# Designing a Nanobody Against the W29 Surface of Thioredoxin

The target is a mycobacterial thioredoxin, a small protein that uses a pair of cysteines to reduce disulfide bonds in other proteins. The binder is a nanobody: a single antibody domain with three variable loops, CDR1 to CDR3, held on a framework. Everything here, both structures and outcomes, comes from computation; nothing has been tested at the bench.

Target sequence: MTTQDITAERFNETIINNEIVLVDFWASWCGPCRAFAPTFAASSEKHPDVVHAKVDTEAEQQLAAAADIRSIPTLMAFKKGKLVFNQAGALPPAALEELVQKVKEFDIDAAMAEQENGQPE

Starting nanobody: QVQLVETGGGLVQAGGSLRLSCAASGNISNIDTMGWFRQAPGKQRELVAAIYSNGSTQYADSVKGRFTISRDNTKGSVYLQMNSLKPEDTAVYYCAALKRRSGGGEEYYWGRGTQVTVSS

Backbone model:
């Protein structure tokens, strides 16, 4: 699976309908964003079971504002619809690979069950 | 924290010229890239031209050969010389800048925009 360019209209369904989604918020005039793009693309080839989504912050200004994107690139990771990673700045290839492995290994169901049991009603 | 203020917009006949200016103020250190975007009514904002700290430039295909971006790094100013203007160039023109963060990535800043109207 290669990277996907997604719009604001498809953002929520992409997050909800896929177990793991990485999102690269970027812009074409951003030097560090362009330098990160090959690393993100290589990860998408290595991990076809992980959606690698790209959001162009200049085309999707309202989505970027709603996601509180104040710097680019910003990398987010979602598992089962929940935000589990949010960091401004690019990652080196080894760090991105480590992130993917940690997200795959993270037991989001157990974490969500503990939150529900710990909350008074 | 960077403030960007555009000047030089206005009404011009097709074939004419305008020069847009953008002044940056505040903490202007570490600005890697400055540029101009435009947005016509009912359209998405698009990059017109960008200029990097090393002097390299990027232009939209629709403006190549007609527009020239330049930069004065000491003043934190960026300029857009617009020649051979067409009615299709009518838009609000926004100055923008990308500034390096110490924690990684680049923060972007936007001006309020200046109207350019090209009459036929």
């Amino acid at each position: 699976m290669t990277t996907q360019d997604i719009t604001a209209e498809r953002f929520n369904e992409t997050i909800i309908n896929n177990e793991i989604v990485l999102v690269d918020f970027w812009a074409s005039w951003c030097g560090p964003c362009r330098a990160f793009a090959p690393t993100f693309a290589a990860s998408s080839e290595k991990h076809p079971d992980v959606v690698h989504a790209k959001v162009d912050t200049e085309a999707e200004q309202q989505l970027a504002a709603a996601a509180d994107i104040r710097s680019i690139p910003t990398l987010m990771a979602f598992k089962k619809g929940k935000l589990v990673f949010n960091q401004a700045g690019a990652l080196p290839p080894a760090a991105l690979e480590e992130l993917v492995q940690k997200v795959k290994e993270f037991d989001i169901d157990a974490a969500m069950a503990e939150q529900e049991n710990g909350q008074p009603e | 924290q960077v403030q960007l203020v555009e000047t030089g917009g206005g009404l011009v006949q097709a074939g004419g010229s305008l020069r847009l200016s953008c002044a940056a103020s505040g903490n202007i250190s570490n600005i890697d890239t400055m540029g101009w975007f435009r947005q016509a009514p009912g359209k998405q904002r698009e990059l017109v031209a960008a200029i990097y700290s090393n002097g390299s430039t990027q232009y939209a295909d629709s403006v190549k050969g007609r527009f020239t971006i330049s930069r004065d790094n000491t003043k934190g100013s960026v300029y857009l010389q617009m020649n051979s203007l067409k009615p299709e160039d009518t838009a609000v023109y926004y100055c923008a800048a990308l500034k390096r963060r110490s924690g990684g990535g680049e923060e972007y800043y936007w001006g309020r925009g200046t109207q350019v109207t090209v009459s036929s």

Residues in both chains are counted straight along the sequence shown, not by an antibody numbering scheme.

The starting design is modelled sitting over the target's W29, a large, flat aromatic residue beside C30. Several binder residues gather on it: T33 from CDR1, F37 and L47 from the framework, A50 from CDR2, and A96, L98 and Y108 from CDR3. Around that center, the binder's Y52 hydrogen-bonds to the target's R34, and R45 rests on Q61. The binder's E106 lies against P32, while its backbone pairs with that of I72.

Each design below changes the best one so far, called the parent. A design that scores above its parent replaces it.

## T33->M with E106->Y

This design changes T33 in CDR1 to methionine and E106 in CDR3 to tyrosine. Together they are predicted to be very harmful, and the parent stays. In the parent, T33 lies on the target's W29, and E106 touches P32 while its backbone bonds to I72. Both replacements are bulkier, so crowding is a possible cause. The model doesn't place the new side chains reliably, however, so their contacts can't be read.

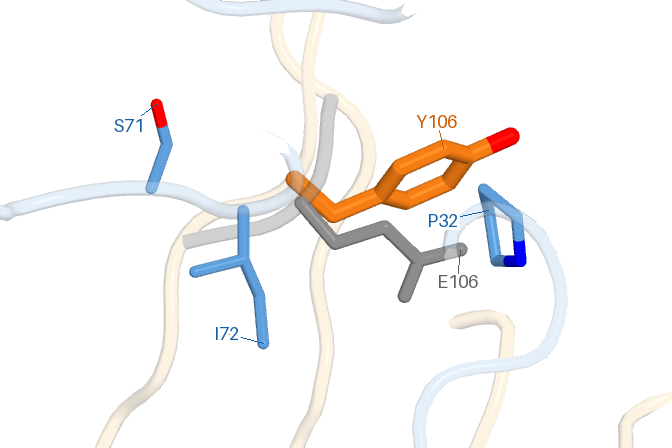
The E106->Y change near the target's P32, S71 and I72, with the old side chain in gray, the new one in orange and the target in blue. These views use one predicted model apiece and draw its polar contacts as dashes; the text goes by what most predictions agree on, which may be fewer bonds.

## M34->F with G104->S

Here M34, in CDR1, becomes phenylalanine, and G104, in CDR3, becomes serine. The pair is predicted to impair binding, so the parent is kept. Position 34 has only slight contact with the target's W29 before and after. At 104, glycine brushes A88 and G89, whereas the serine side chain hydrogen-bonds to the backbone of A90. A gained bond alongside a poorer score is a puzzle these contacts don't solve.

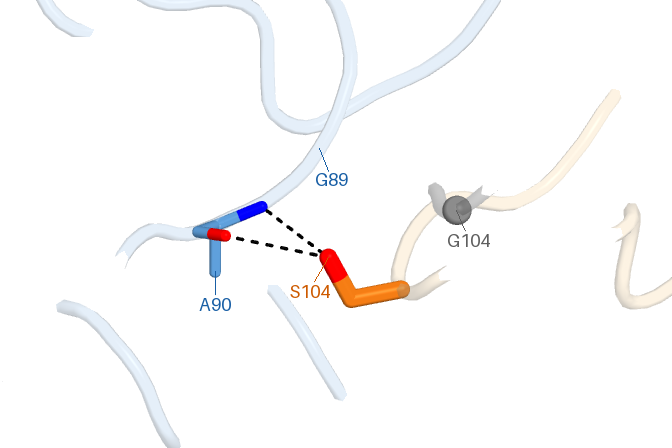
The G104->S change beside the target's G89 and A90.

## A50->V

A single change turns A50, in CDR2, into valine. Computed binding goes up by a large margin, and this design becomes the parent. Both side chains lie on the target's W29, but valine is larger and has more nonpolar surface to offer the aromatic ring, which may be why it helps in this setting. Nearby, the binder's W110 now also rests on W29, and Y108 reaches R70.

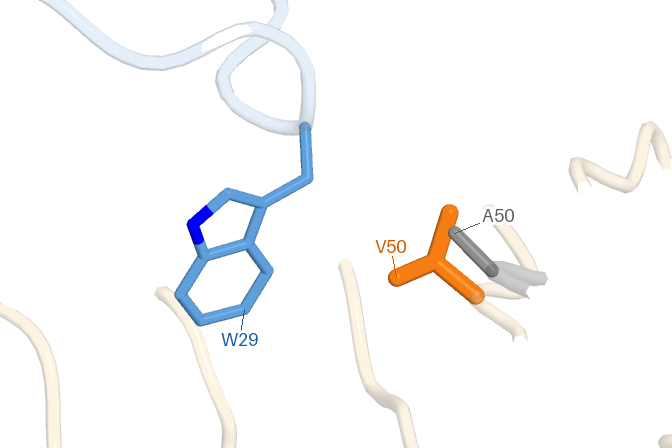
The A50->V change against the target's W29.

## V50->A with E106->S

This design returns position 50 to alanine and shortens E106 to serine. It scores below the parent, which stays in place. A50 still touches the target's W29, but W110 no longer does. S106 keeps the backbone bond to I72 and gives up the contact with P32. There are gains too: the side chains of T33 and Y52 hydrogen-bond to the backbones of W29 and S28, respectively. The contacts don't show which change costs more.

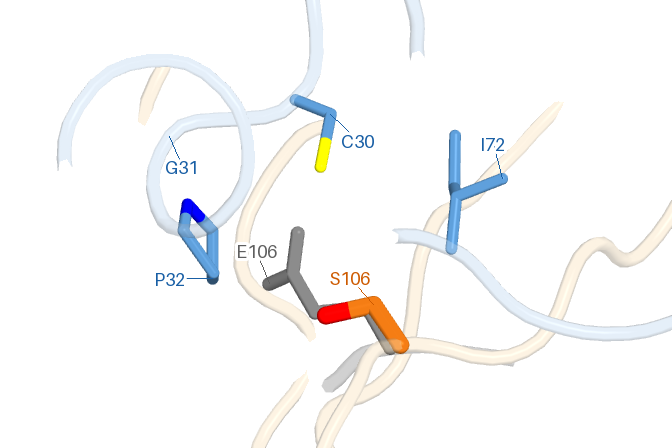
The E106->S change near the target's C30, G31, P32 and I72.

## E107->L

E107, in CDR3, becomes leucine, with nothing else altered. The change is expected to hurt, and the parent is retained. The glutamate makes only light contact with the target's R70 and S71. Leucine settles more firmly on S71, while L98 loses its contact with I72. One inference is that giving up a negative charge near the positively charged R70 costs more than the added nonpolar contact returns.

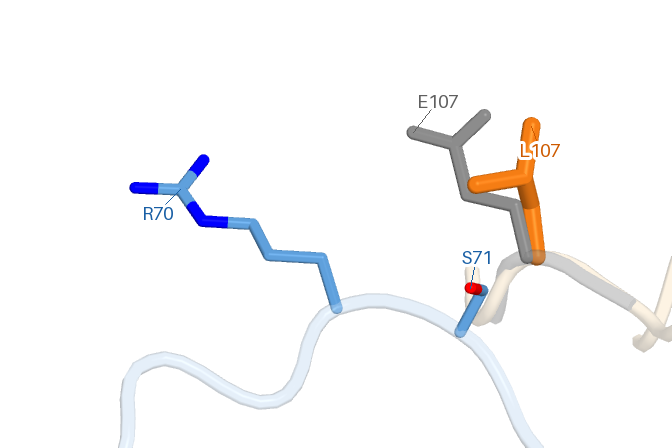
The E107->L change beside the target's R70 and S71.

## Y52->K with E106->V and Y108->R

Three changes arrive together: Y52 in CDR2 to lysine, and E106 and Y108 in CDR3 to valine and arginine. Computed binding goes down sharply, leaving the parent unchanged. K52 replaces a hydrogen bond to the target's R34 with a second positive charge close by, and that repulsion is a likely part of the cost. Elsewhere the picture looks better: V106 touches C30, P32 and I72, and R108 forms a salt bridge with E58 and a hydrogen bond to T57. Even so, the three effects can't be separated.

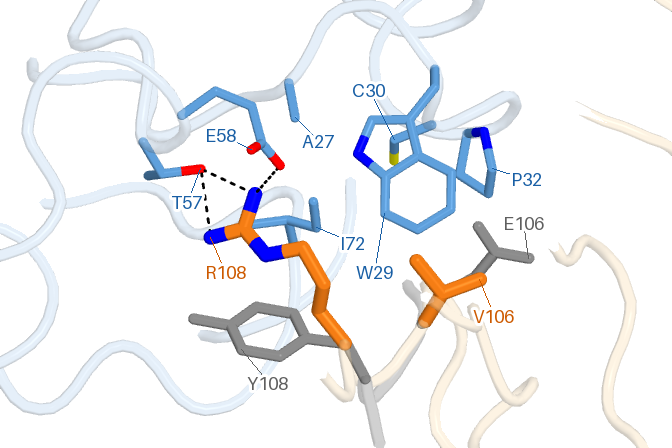
The Y108->R and E106->V changes among the target's A27, W29, C30, P32, T57, E58 and I72.

## R101->K with G105->Y and Y108->R

All three of these changes are in CDR3: R101 to lysine, G105 to tyrosine and Y108 to arginine. As a set they look harmless, scoring about level with the parent, which is kept. K101 loses the light contacts R101 had with the target's S71, A88 and G89, while Y105 now lies on those same residues. R108 again pairs with E58 and bonds to T57, but it leaves W29. Gains and losses may roughly cancel, though the set doesn't show how much each change contributes.

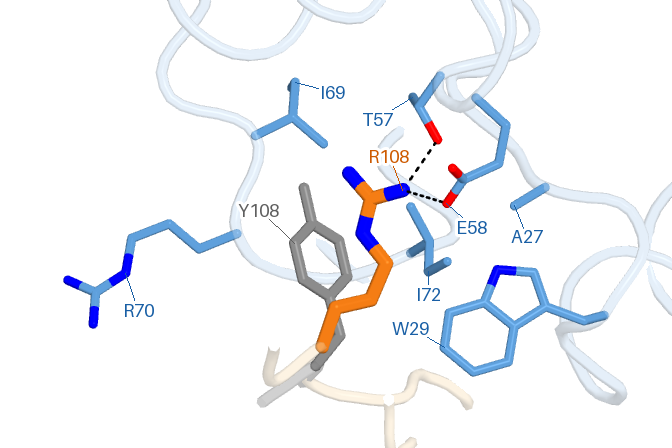
The Y108->R change near the target's A27, W29, T57, E58, I69, R70 and I72.

## L98->G with E106->S

L98, in CDR3, becomes glycine, and E106 becomes serine. The combination is predicted to be severely harmful, so the parent remains. L98 lies across the target's W29, C30 and I72, and glycine has no side chain with which to replace any of that nonpolar contact. S106 keeps only light contacts here and loses its backbone bond to I72. Losing the leucine is a plausible main cause, but E106->S changes alongside it.

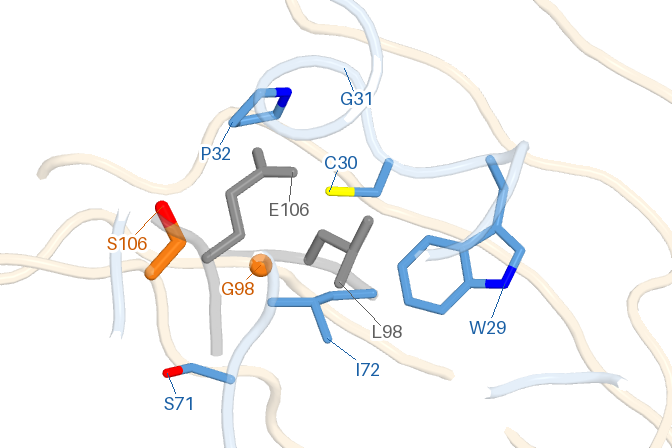
The E106->S and L98->G changes around the target's W29, C30, G31, P32, S71 and I72.

## L98->F with G103->Q and Y108->D

In CDR3, L98 becomes phenylalanine, G103 glutamine and Y108 aspartate. This design scores far below the parent, which carries on. The parent's L98 and Y108 both rest on the target's W29 and I72, while G103 only grazes A88. Aspartate would put a negative charge in the neighborhood of the target's E58, a likely handicap. Beyond that, the predicted placement is too uncertain to interpret.

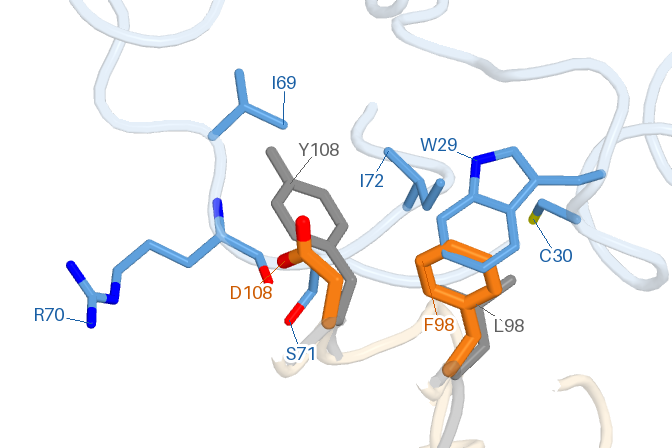
The Y108->D and L98->F changes laid onto the earlier design's pose, near the target's W29, C30, I69, R70, S71 and I72.

## Q58->L with E106->S and Y108->R

This design changes Q58 in CDR2 to leucine, E106 to serine and Y108 to arginine. The trio is predicted to improve binding, and it becomes the new parent. R108 stays on the target's W29 and I72 while adding a hydrogen bond to T57 and a salt bridge with E58; that pairing of opposite charges may well contribute. S106 gives up P32 but keeps its backbone bond to I72. L58 has only faint contact with S28 and R34. The Y52 side chain now bonds to the backbone of W29, and the backbone of G104 bonds to S71. Credit belongs to the set, since no design tests these changes one at a time.

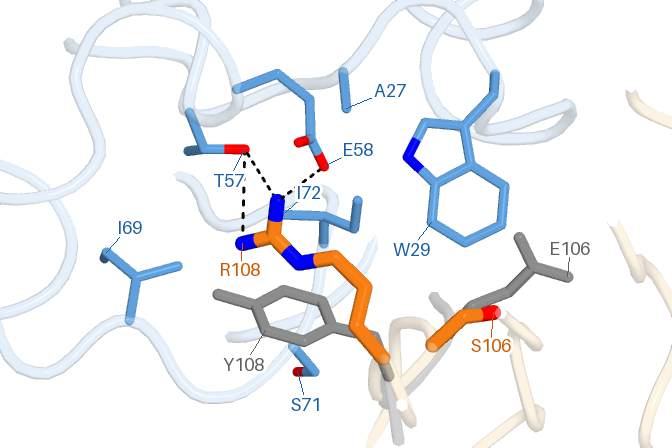
The Y108->R and E106->S changes near the target's A27, W29, T57, E58, I69, S71 and I72.

## Y52->F with G104->F

Two phenylalanines go in, at Y52 in CDR2 and G104 in CDR3. Binding is predicted to suffer badly, and the parent holds its place. F52 lies on the target's W29, G31 and R34, but without tyrosine's hydroxyl it can't hydrogen-bond to the backbone of W29. F104 keeps its backbone bond to S71. The lost hydroxyl is one candidate cause, and the bulk added at a glycine is another.

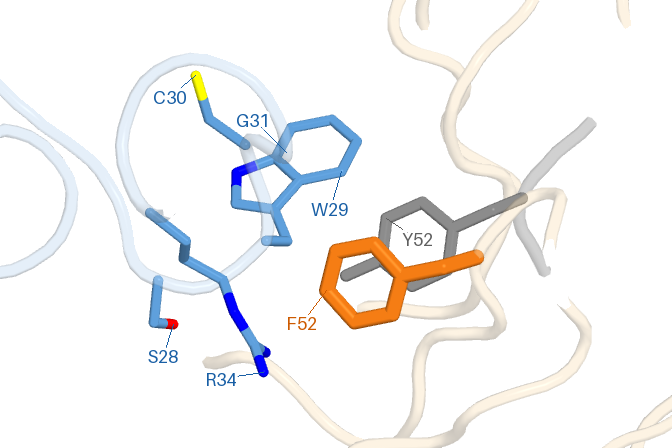
The Y52->F change beside the target's S28, W29, C30, G31 and R34.

## G104->M with S106->L

Two CDR3 residues grow larger: G104 becomes methionine and S106 leucine. The pair is expected to hurt, so the parent stays. L106 regains contact with the target's P32 and keeps the backbone bond to I72. M104, by contrast, loses the backbone bond to S71 and only skims G89. That lost bond may outweigh the new nonpolar contact, though the two changes were made together.

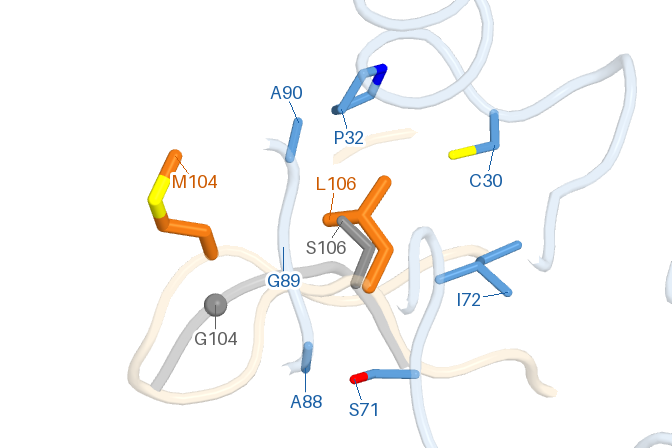
The S106->L and G104->M changes near the target's C30, P32, S71, I72, A88, G89 and A90.

## L58->V with G104->P and R108->Q

L58 is trimmed to valine, G104 becomes proline and R108 becomes glutamine. Together they are predicted to be strongly harmful, and the parent is unchanged. Glutamine carries no charge, so the salt bridge with the target's E58 disappears, along with the contacts to T57 and W29. Q108 still touches I72 and gains a backbone bond with R70. P104 trades its backbone bond to S71 for one with A90, and V58 has no lasting contact. The missing charge is a reasonable suspect, but not an isolated one.

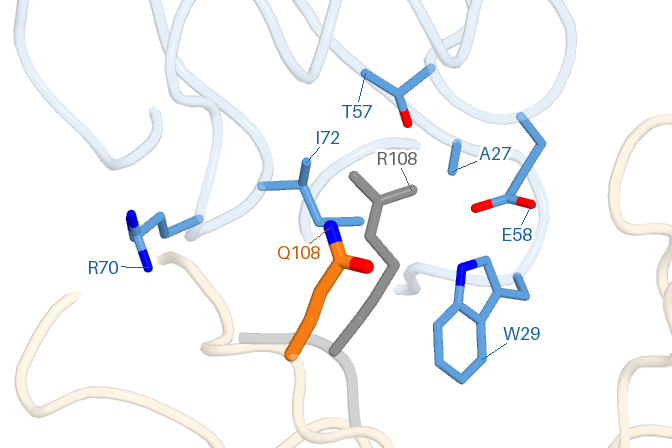
The R108->Q change among the target's A27, W29, T57, E58, R70 and I72.

## T33->S with V50->A

This design makes T33 a serine and takes position 50 back to alanine. Computed binding goes up, and the design becomes the parent. The S33 side chain hydrogen-bonds to the backbone of the target's W29, while A50 touches that residue only lightly. D32 now meets P32, F37 meets E58, and the Q44 side chain bonds to the backbone of E58. In exchange, W110 leaves W29 and R108 leaves I72. Serine keeps threonine's hydroxyl in a smaller side chain, which may suit this spot, but the two changes share the credit.

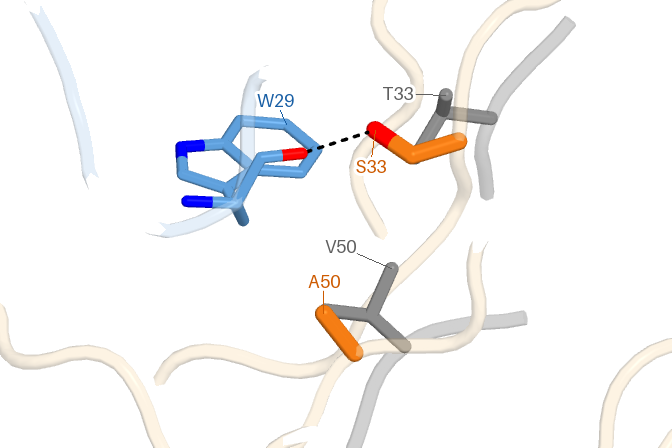
The T33->S and V50->A changes beside the target's W29.

## S33->Y with L98->F and R101->S

Here S33 becomes tyrosine, L98 phenylalanine and R101 serine. The design scores far below the parent, which is kept. The parent's S33 bonds to the backbone of the target's W29, L98 covers W29, C30 and I72, and R101 barely meets S71. Two of the replacements are large aromatics in a crowded area, so poor fit is a fair guess. The model gives no dependable view of the new contacts.

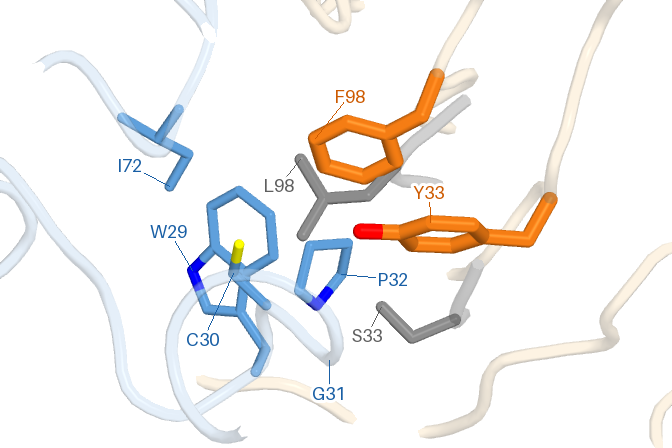
The L98->F and S33->Y changes near the target's W29, C30, G31, P32 and I72.

## D32->F with G35->R and L98->F

D32 and G35, both in CDR1, become phenylalanine and arginine, and L98 becomes phenylalanine. Binding is predicted to be greatly impaired, so the parent stands. D32 lies against the target's P32, G35 is close to W29 with little contact, and L98 covers W29, C30 and I72. All three replacements add bulk, most abruptly at the glycine, which may disturb the fit. Again, the modelled position is too unsure to say more.

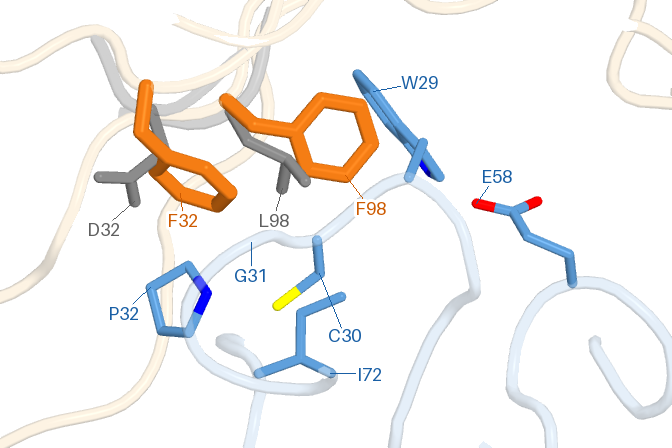
The L98->F and D32->F changes laid onto the earlier design's pose, near the target's W29, C30, G31, P32, E58 and I72.

## The best design overall

The best design is the one that introduced T33->S and V50->A. It differs from the start at four positions, S33, L58, S106 and R108, with position 50 back at its original alanine. It is predicted to bind far better than the starting design.

Final nanobody: QVQLVETGGGLVQAGGSLRLSCAASGNISNIDSMGWFRQAPGKQRELVAAIYSNGSTLYADSVKGRFTISRDNTKGSVYLQMNSLKPEDTAVYYCAALKRRSGGGSERYWGRGTQVTVSS

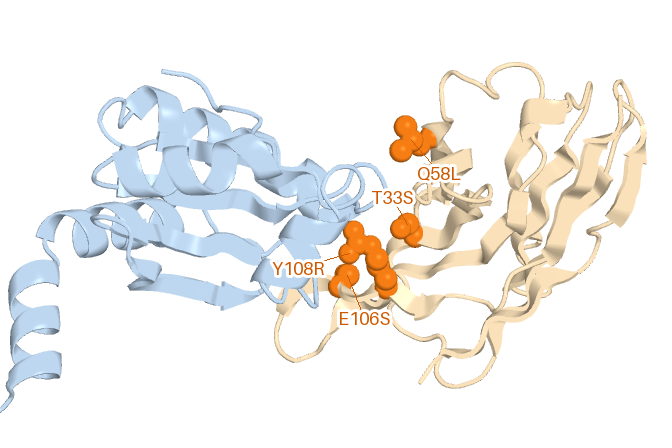
The whole final complex, with the target in pale blue, the binder in pale orange and the side chains that differ from the start as orange spheres.

## What this target wants from a binder

The predictions favor a nonpolar cluster over the target's W29, built from the binder's F37, L47, A96 and L98. Position 98 looks the least tolerant: glycine and phenylalanine both appear only in designs that score far worse. Other changes were always present, but leucine is the safe choice.

Around that cluster, polar groups matter. At 108, a positive charge can pair with the target's E58. Arginine appears in one improved design, one neutral one and one much worse one, so it helps only in the right company; aspartate and glutamine appear only in much worse designs. At 52, tyrosine can both lie on W29 and hydrogen-bond. Lysine, which crowds the target's R34 with like charge, and phenylalanine, which lacks the hydroxyl, both come with large predicted losses.

Position 33 favors a small side chain with a hydroxyl, while methionine and tyrosine come with steep declines. Position 50 depends on its surroundings: valine helps by itself in the starting design, yet alanine returns in the best one. At 106, the backbone bond to I72 seems more important than the side chain, and serine does well only in some combinations. Glycine is the best choice seen at 104, since serine, phenylalanine, methionine and proline all come with lower scores. Glutamate is worth keeping at 107, near the target's R70, where leucine alone is predicted to hurt.

In short, the predictions favor covering W29 with well-fitted nonpolar side chains, meeting E58 with a positive charge, and keeping extra positive charge away from R34. They also advise against adding bulk where the binder already sits close.